The target was a maltose/galactoside acetyltransferase domain-containing protein from Cyanophyceae.

Target sequence: MMEKTEKQKMLAGELYSYEDPELIAENKQAYRILRKYNLTTEEEQDLRYEIITELFGQVGKKVNIVPPFYCDYGKNIYVGENLFINFGCVILDCNTCSYW

Starting nanobody, numbered sequentially along the chain rather than by an antibody scheme: QVQLQESGGGTVQPGGSLKLSCSAAPEYAEKFRREGWFRQAPGQEREFVAGISKAVDRTYYADSVKGRFTISRDNAMNAVYLQMNSVKAEDTAVYYCAAITDPGKRFRLEDIDYWGQGTQVTVSS

All structures and binding outcomes here were computed rather than measured.

It was through R58F/Y60F/R106S that the binder was first modified, and its predicted affinity fell. The substitutions removed positive charges from CDR2 and CDR3 and a hydroxyl from CDR2. Neither the start nor this variant could be placed on the target with confidence, so contacts offered no explanation. The start remained the running best.

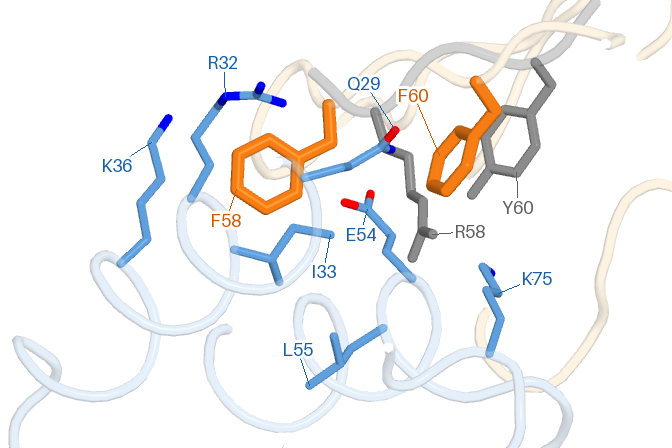
R58F and Y60F are shown near target Gln29, Glu54 and Lys75, with old side chains in gray, new ones in orange and target residues in blue. Dashes in these pictures mark polar contacts in a single prediction; a bond that most other predictions lack is treated as absent in the text.

Next came R33E/R34L/Y60V, probably a worse binder by the prediction. It reversed one CDR1 charge, neutralized its neighbor and removed an aromatic ring from CDR2. Again there was no reliable pose to interpret, and the variant was dropped.

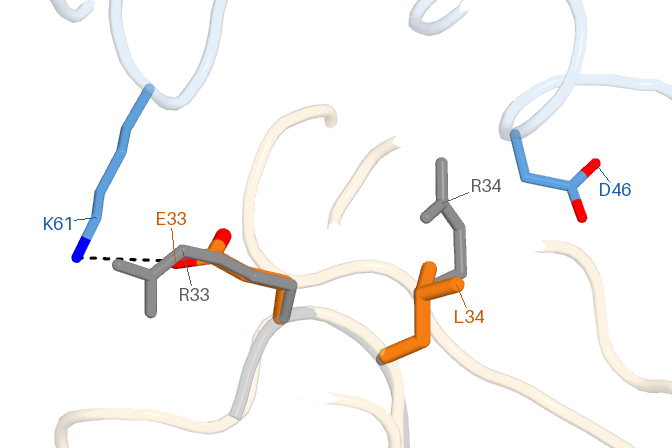
R33E and R34L are shown with target Asp46 and Lys61, the old binder laid onto the new pose.

V56D: a worse binder, as modelled. A hydrophobic CDR2 side chain became a carboxylate, which is costly to bury, but with the binder's placement still uncertain, that cause was only a guess. The binder kept Val56.

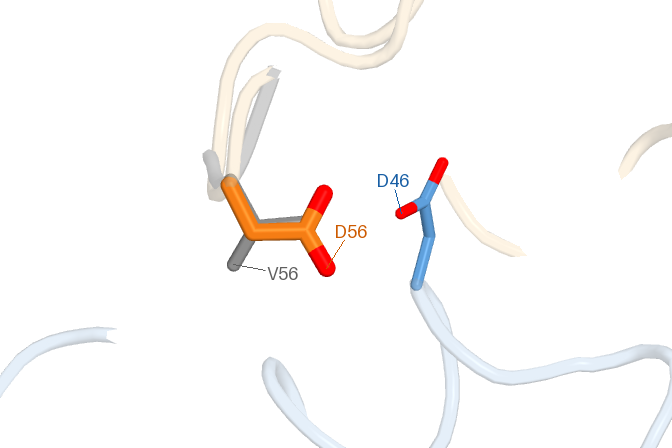
V56D is shown with target Asp46, the old binder laid onto the new pose.

In the calculations, S53T appeared to boost binding. A credible pose emerged, in which the binder's Thr53, in CDR2, hydrogen-bonded to the target's helical Glu54 and rested against it. Threonine keeps serine's hydroxyl and adds a methyl group, which may have supplied packing and steadied the loop. This became the running best.

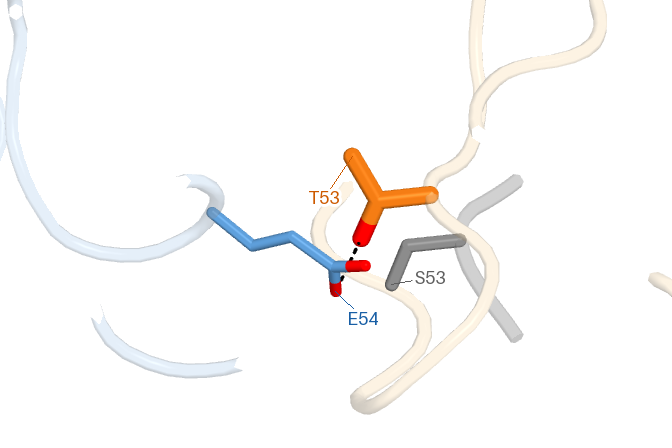
S53T is shown beside target Glu54.

The model suggested that A55V/P103V left affinity higher than before. In CDR2, the binder's Ala55 had made backbone hydrogen bonds to target Lys36 and Glu54 and touched Glu50. Valine kept these and also packed against Glu54, whose carbon stem can support a nonpolar neighbor. In CDR3, Val103 lay against target Thr53, as proline had. Elsewhere, the binder's Arg58 reached target Leu55, and its framework Lys66 reached Glu22. Closer packing plausibly helped, though neither substitution was tested alone. Both were carried forward.

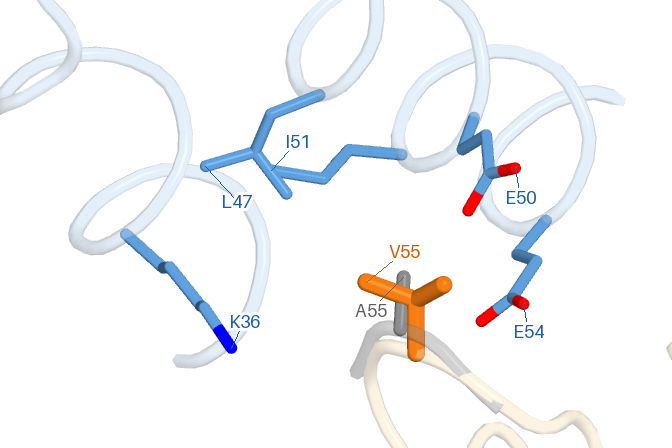
A55V is shown among target Lys36, Glu50, Ile51 and Glu54.

With R58A/Y60W/G104Q, the binder's predicted affinity rose. Its Arg58 had been busy, hydrogen-bonding to target Gln29 and the backbone of Leu55 and Tyr73 and packing on Ile33, but it had also held a positive charge near target Lys75. Alanine gave all that up and simply sat against Glu54. The binder's Trp60 leaned on Lys75 as tyrosine had, while Gln104 hydrogen-bonded to the backbone of target Val59, where glycine had made no lasting contact.

The binder's Val55 lost its bond to Lys36, but the backbones of its Asp57 and Thr59 now bonded to target Arg32 and Gln29, respectively, and its Lys66 formed a salt bridge with Glu26. Removing a bulky, repelled side chain may have let CDR2 settle closer. The set became the running best.

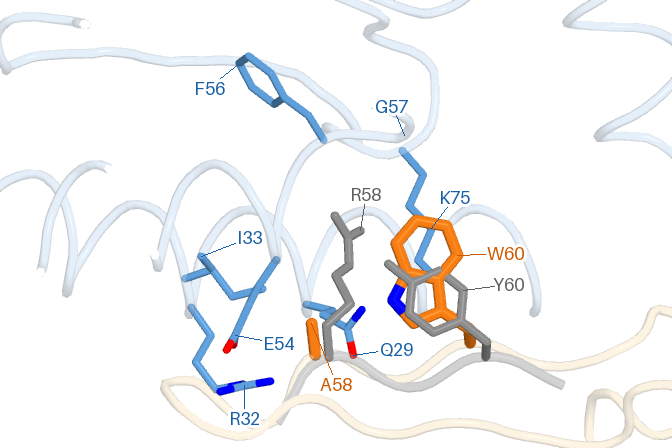
R58A and Y60W are shown with target Gln29, Arg32, Ile33, Glu54 and Lys75.

Then came E30D/T53G/D57R, probably a better binder according to the model. Binder position 30, in CDR1, made no steady contact either way. Glycine at 53 surrendered threonine's hydrogen bond and only grazed target Glu54. Yet the binder's Arg57 kept the backbone bond to target Arg32 and added one to Glu54, and Ala58 also bonded to Glu54 through its backbone. The binder's Trp60 shifted from Lys75 onto Glu54, its Arg34 gained a hydrogen bond to target Thr53, and its Lys66 stopped packing on Glu22.

One reading was that glycine made room for the loop's backbone to gather around Glu54, while a positive charge at 57 suited this acidic helix. The contributions could not be separated, and all three substitutions entered the running best.

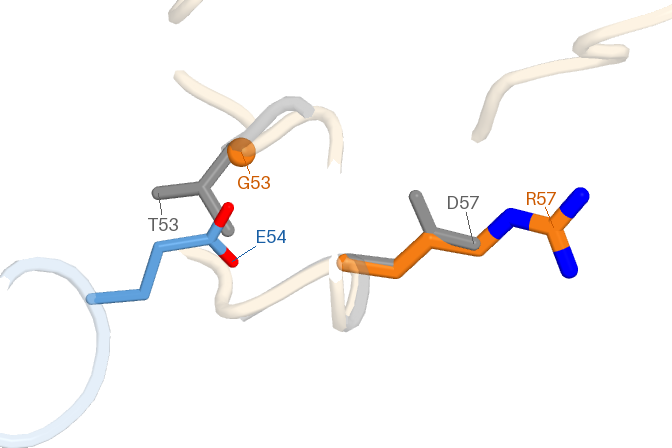
D57R and T53G are shown around target Glu54.

A58G/T59L/Q104K: a predicted loss of binding. The binder's Gly58 kept its backbone bond to target Glu54 but lost alanine's packing. Leu59 kept its backbone bonds to target Gln29 and Lys75, but traded threonine's side-chain hydrogen bond to Gln29 for nonpolar contact. Lys104 lost the bond to target Val59 and still lay against Lys61, now a like charge. New packing elsewhere, on target Leu47, Tyr49 and Lys75, apparently did not compensate, and the running best stood.

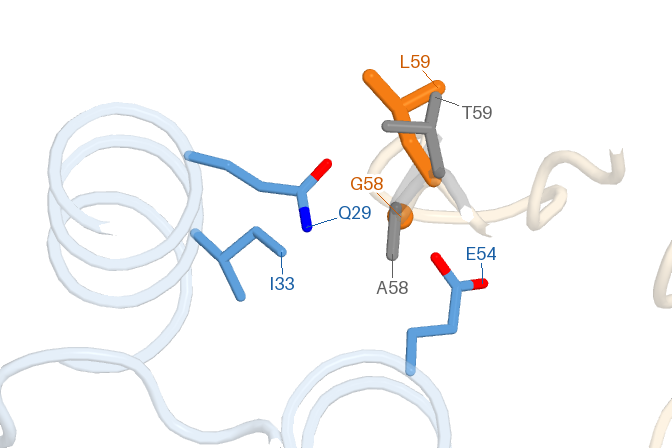
A58G and T59L are shown with target Gln29, Ile33 and Glu54.

In the calculations, G53K/R57L/R106N appeared to compromise binding severely. No trustworthy pose remained. In the running best, the binder's Arg106 in CDR3 hydrogen-bonded to the backbone of target Thr53, Phe56 and Gly57, where a helix gives way to a loop. Arginine's long side chain suits such a cluster of carbonyls, and asparagine probably could not span it. Lysine at 53 may also have crowded CDR2, while leucine removed the charge at 57. None was retained.

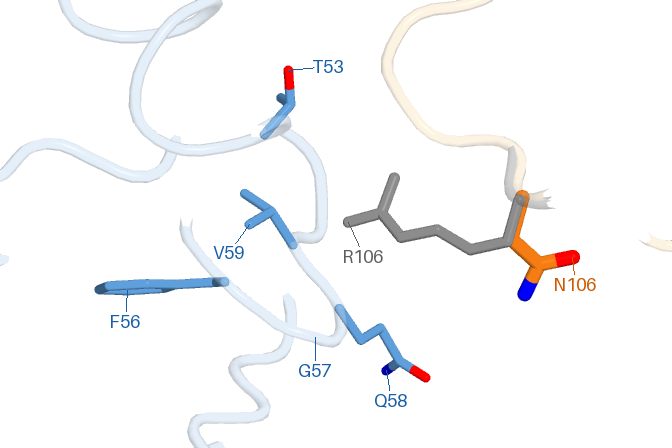
R106N is shown with target Thr53, Phe56 and Gly57, the variant laid onto the earlier pose.

The model suggested that R33Q/K54E/A58H left affinity far lower than before. The binder's Arg33 had formed a salt bridge with target Glu50, which neutral glutamine could not replace. Its Lys54 had bonded through the backbone to target Glu54, so the substitution risked bringing acid close to acid. Histidine added bulk where Ala58 had fitted against that same glutamate. Any of these might explain why the variant could no longer be placed confidently, and it was set aside.

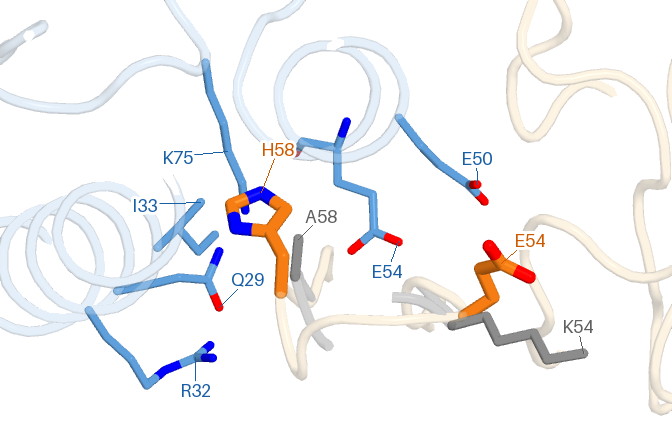
A58H and K54E are shown with target Gln29, Glu50 and Glu54, the variant laid onto the earlier pose.

Through R34S/A58T/R106M, the binder's predicted affinity fell sharply. Its Arg34 had hydrogen-bonded to both the side chain and backbone of target Thr53, and serine was probably too short to do so. Methionine at 106 was long but had no donors for the target's backbone, and threonine at 58 put a branch beside target Glu54. The pose became uncertain, and the running best was unchanged.

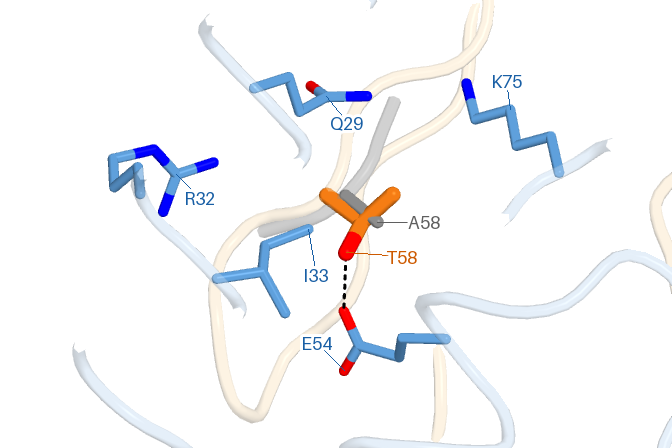
A58T is shown with target Gln29, Arg32, Ile33, Glu54 and Lys75.

Next was G53N/A58G/R106Y, probably a much worse binder by the prediction. It too lacked a dependable pose. Asparagine filled space that the binder's Gly53 had left open, and glycine removed the methyl that Ala58 had set against target Glu54. Tyrosine's hydroxyl seemed a poor replacement for Arg106's hold on the target backbone, though that substitution was not isolated. The variant was discarded.

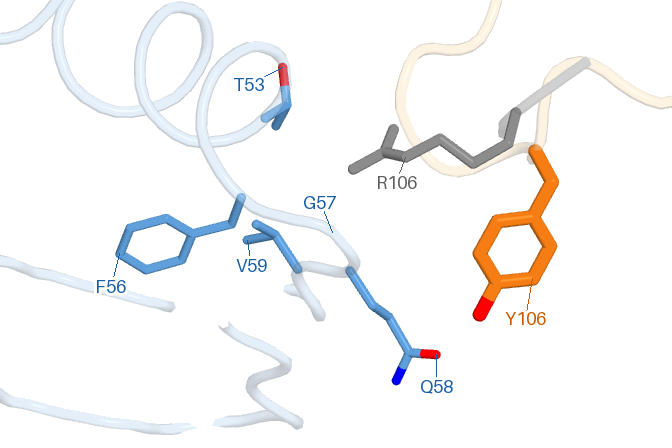
R106Y is shown with target Thr53, Phe56 and Gly57, the variant laid onto the earlier pose.

G53D/K54L/R57K: a far worse binder, as modelled. All three CDR2 positions had bordered target Glu54, with 54 and 57 bonding to it through their backbones. Lysine preserved the charge at 57, but leucine removed the one at 54 and aspartate introduced an acid at 53. Repulsion or crowding could explain the loss of a convincing pose. The running best stayed.

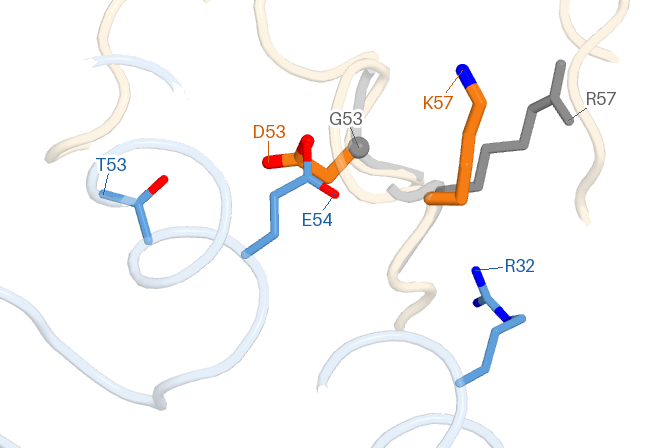
R57K and G53D are shown with target Arg32, Thr53 and Glu54, the variant laid onto the earlier pose.

In the calculations, G53Q appeared to compromise binding heavily. Locally it looked attractive: where glycine had hardly met the target, the binder's Gln53 packed against Glu54 and hydrogen-bonded to Glu50. But the binder's Lys54 lost its backbone bond to Glu54, and Arg34 left target Thr53 for a salt bridge with Glu54. The binder's Gln104 gained a bond to Tyr49, while Arg106 came near the like-charged target Lys75.

As a lone substitution, this was informative. It suggested that a long side chain at 53 displaced more valuable contacts than it made, although compact threonine had served earlier. Glycine was kept.

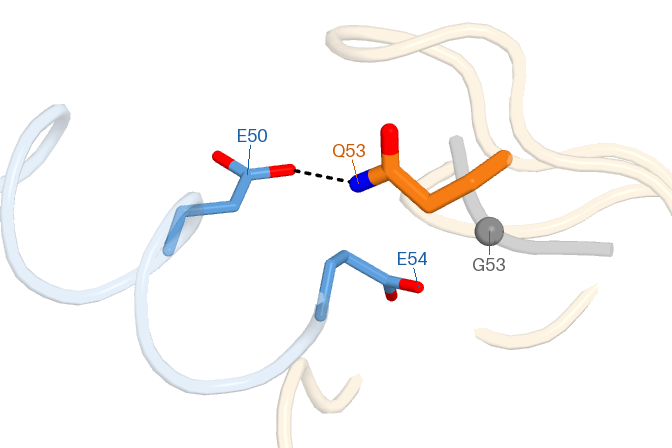
G53Q is shown with target Glu50 and Glu54.

The model suggested that V56E/R57E/V103L left affinity much lower than before. The binder's Val56 had nestled against target Ile33, Ile51 and Glu54. Glutamate kept the backbone bonds and gained a salt bridge with target Lys36, but lost the packing on Glu54 and put a charge beside the isoleucines. The binder's Glu57 lost the backbone bond to Arg32, while Leu103 extended its packing from target Glu50 and Thr53 to Tyr49. Extra negative charge against an acidic helix plausibly outweighed the gains, and the variant was not kept.

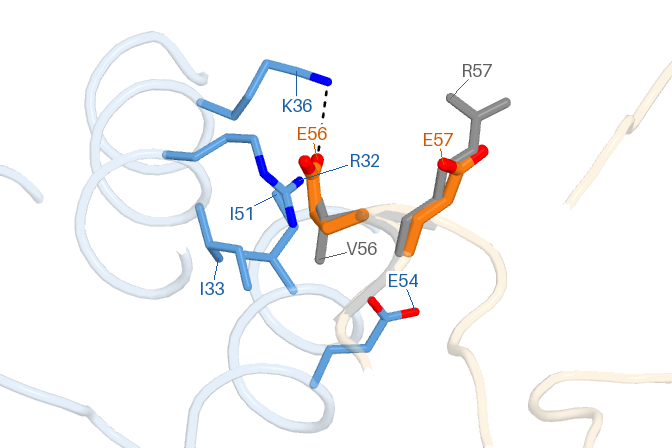
V56E and R57E are shown with target Arg32, Ile33, Lys36, Ile51 and Glu54.

With V56I/A58S, the binder's predicted affinity dropped steeply. Both changes were chemically modest. The binder's Ile56 kept valine's packing and reached target Lys36, and Ser58 added a hydrogen bond to the backbone of Glu54. However, binder positions 56 and 57 lost their backbone bonds to target Arg32, and Thr59 lost its backbone bond to Gln29. Framework Asp63 moved away from the like-charged target Glu22, without rescuing the result. Slightly larger side chains may have pried CDR2 off the helix bearing Gln29 and Arg32. Neither was retained.

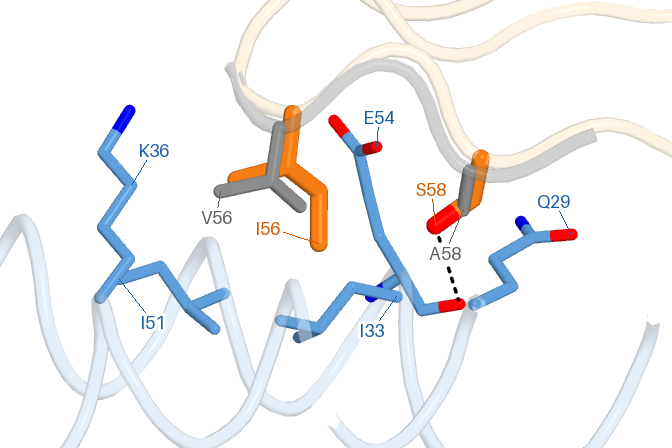
V56I and A58S are shown with target Gln29, Ile33, Lys36, Ile51 and Glu54.

The overall best was therefore the design reached with E30D/T53G/D57R. Relative to the start it carried E30D/S53G/A55V/D57R/R58A/Y60W/P103V/G104Q, and it was predicted to bind far better, with moderate confidence in the interface.

Its sequence: QVQLQESGGGTVQPGGSLKLSCSAAPEYADKFRREGWFRQAPGQEREFVAGIGKVVRATWYADSVKGRFTISRDNAMNAVYLQMNSVKAEDTAVYYCAAITDVQKRFRLEDIDYWGQGTQVTVSS

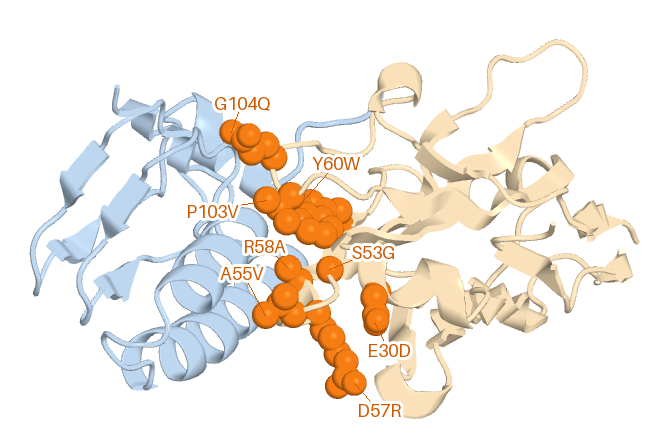
The whole final complex is shown with the target pale blue, the binder pale orange and side chains that differ from the start as orange spheres.

What the predictions favored, above all, was a close fit of CDR2 around target Glu54, with backbone hydrogen bonds from binder positions 54 through 58 and further ones to target Arg32 and Gln29. That fit went with glycine at binder position 53, alanine at 58, compact valines at 55 and 56 against target Ile51 and its neighbors, positive residues at 54 and 57, a hydroxyl at 59 for Gln29, and tryptophan at 60 against Glu54.

Around this core, the favored binder used Arg33 for target Glu50, Arg34 for Thr53, and Arg106 for the backbone of Thr53, Phe56 and Gly57. Its Val103 packed on target Glu50 and Thr53, its neutral Gln104 bonded to the backbone of Val59, and its Lys66 paired with Glu22 and Glu26. Most of these preferences were inferred from grouped substitutions. The predictions argued against long side chains at 53, extra bulk at 56 and 58, new acids in CDR2, replacing those arginines, and adding side-chain contacts at the expense of the loop's backbone bonds.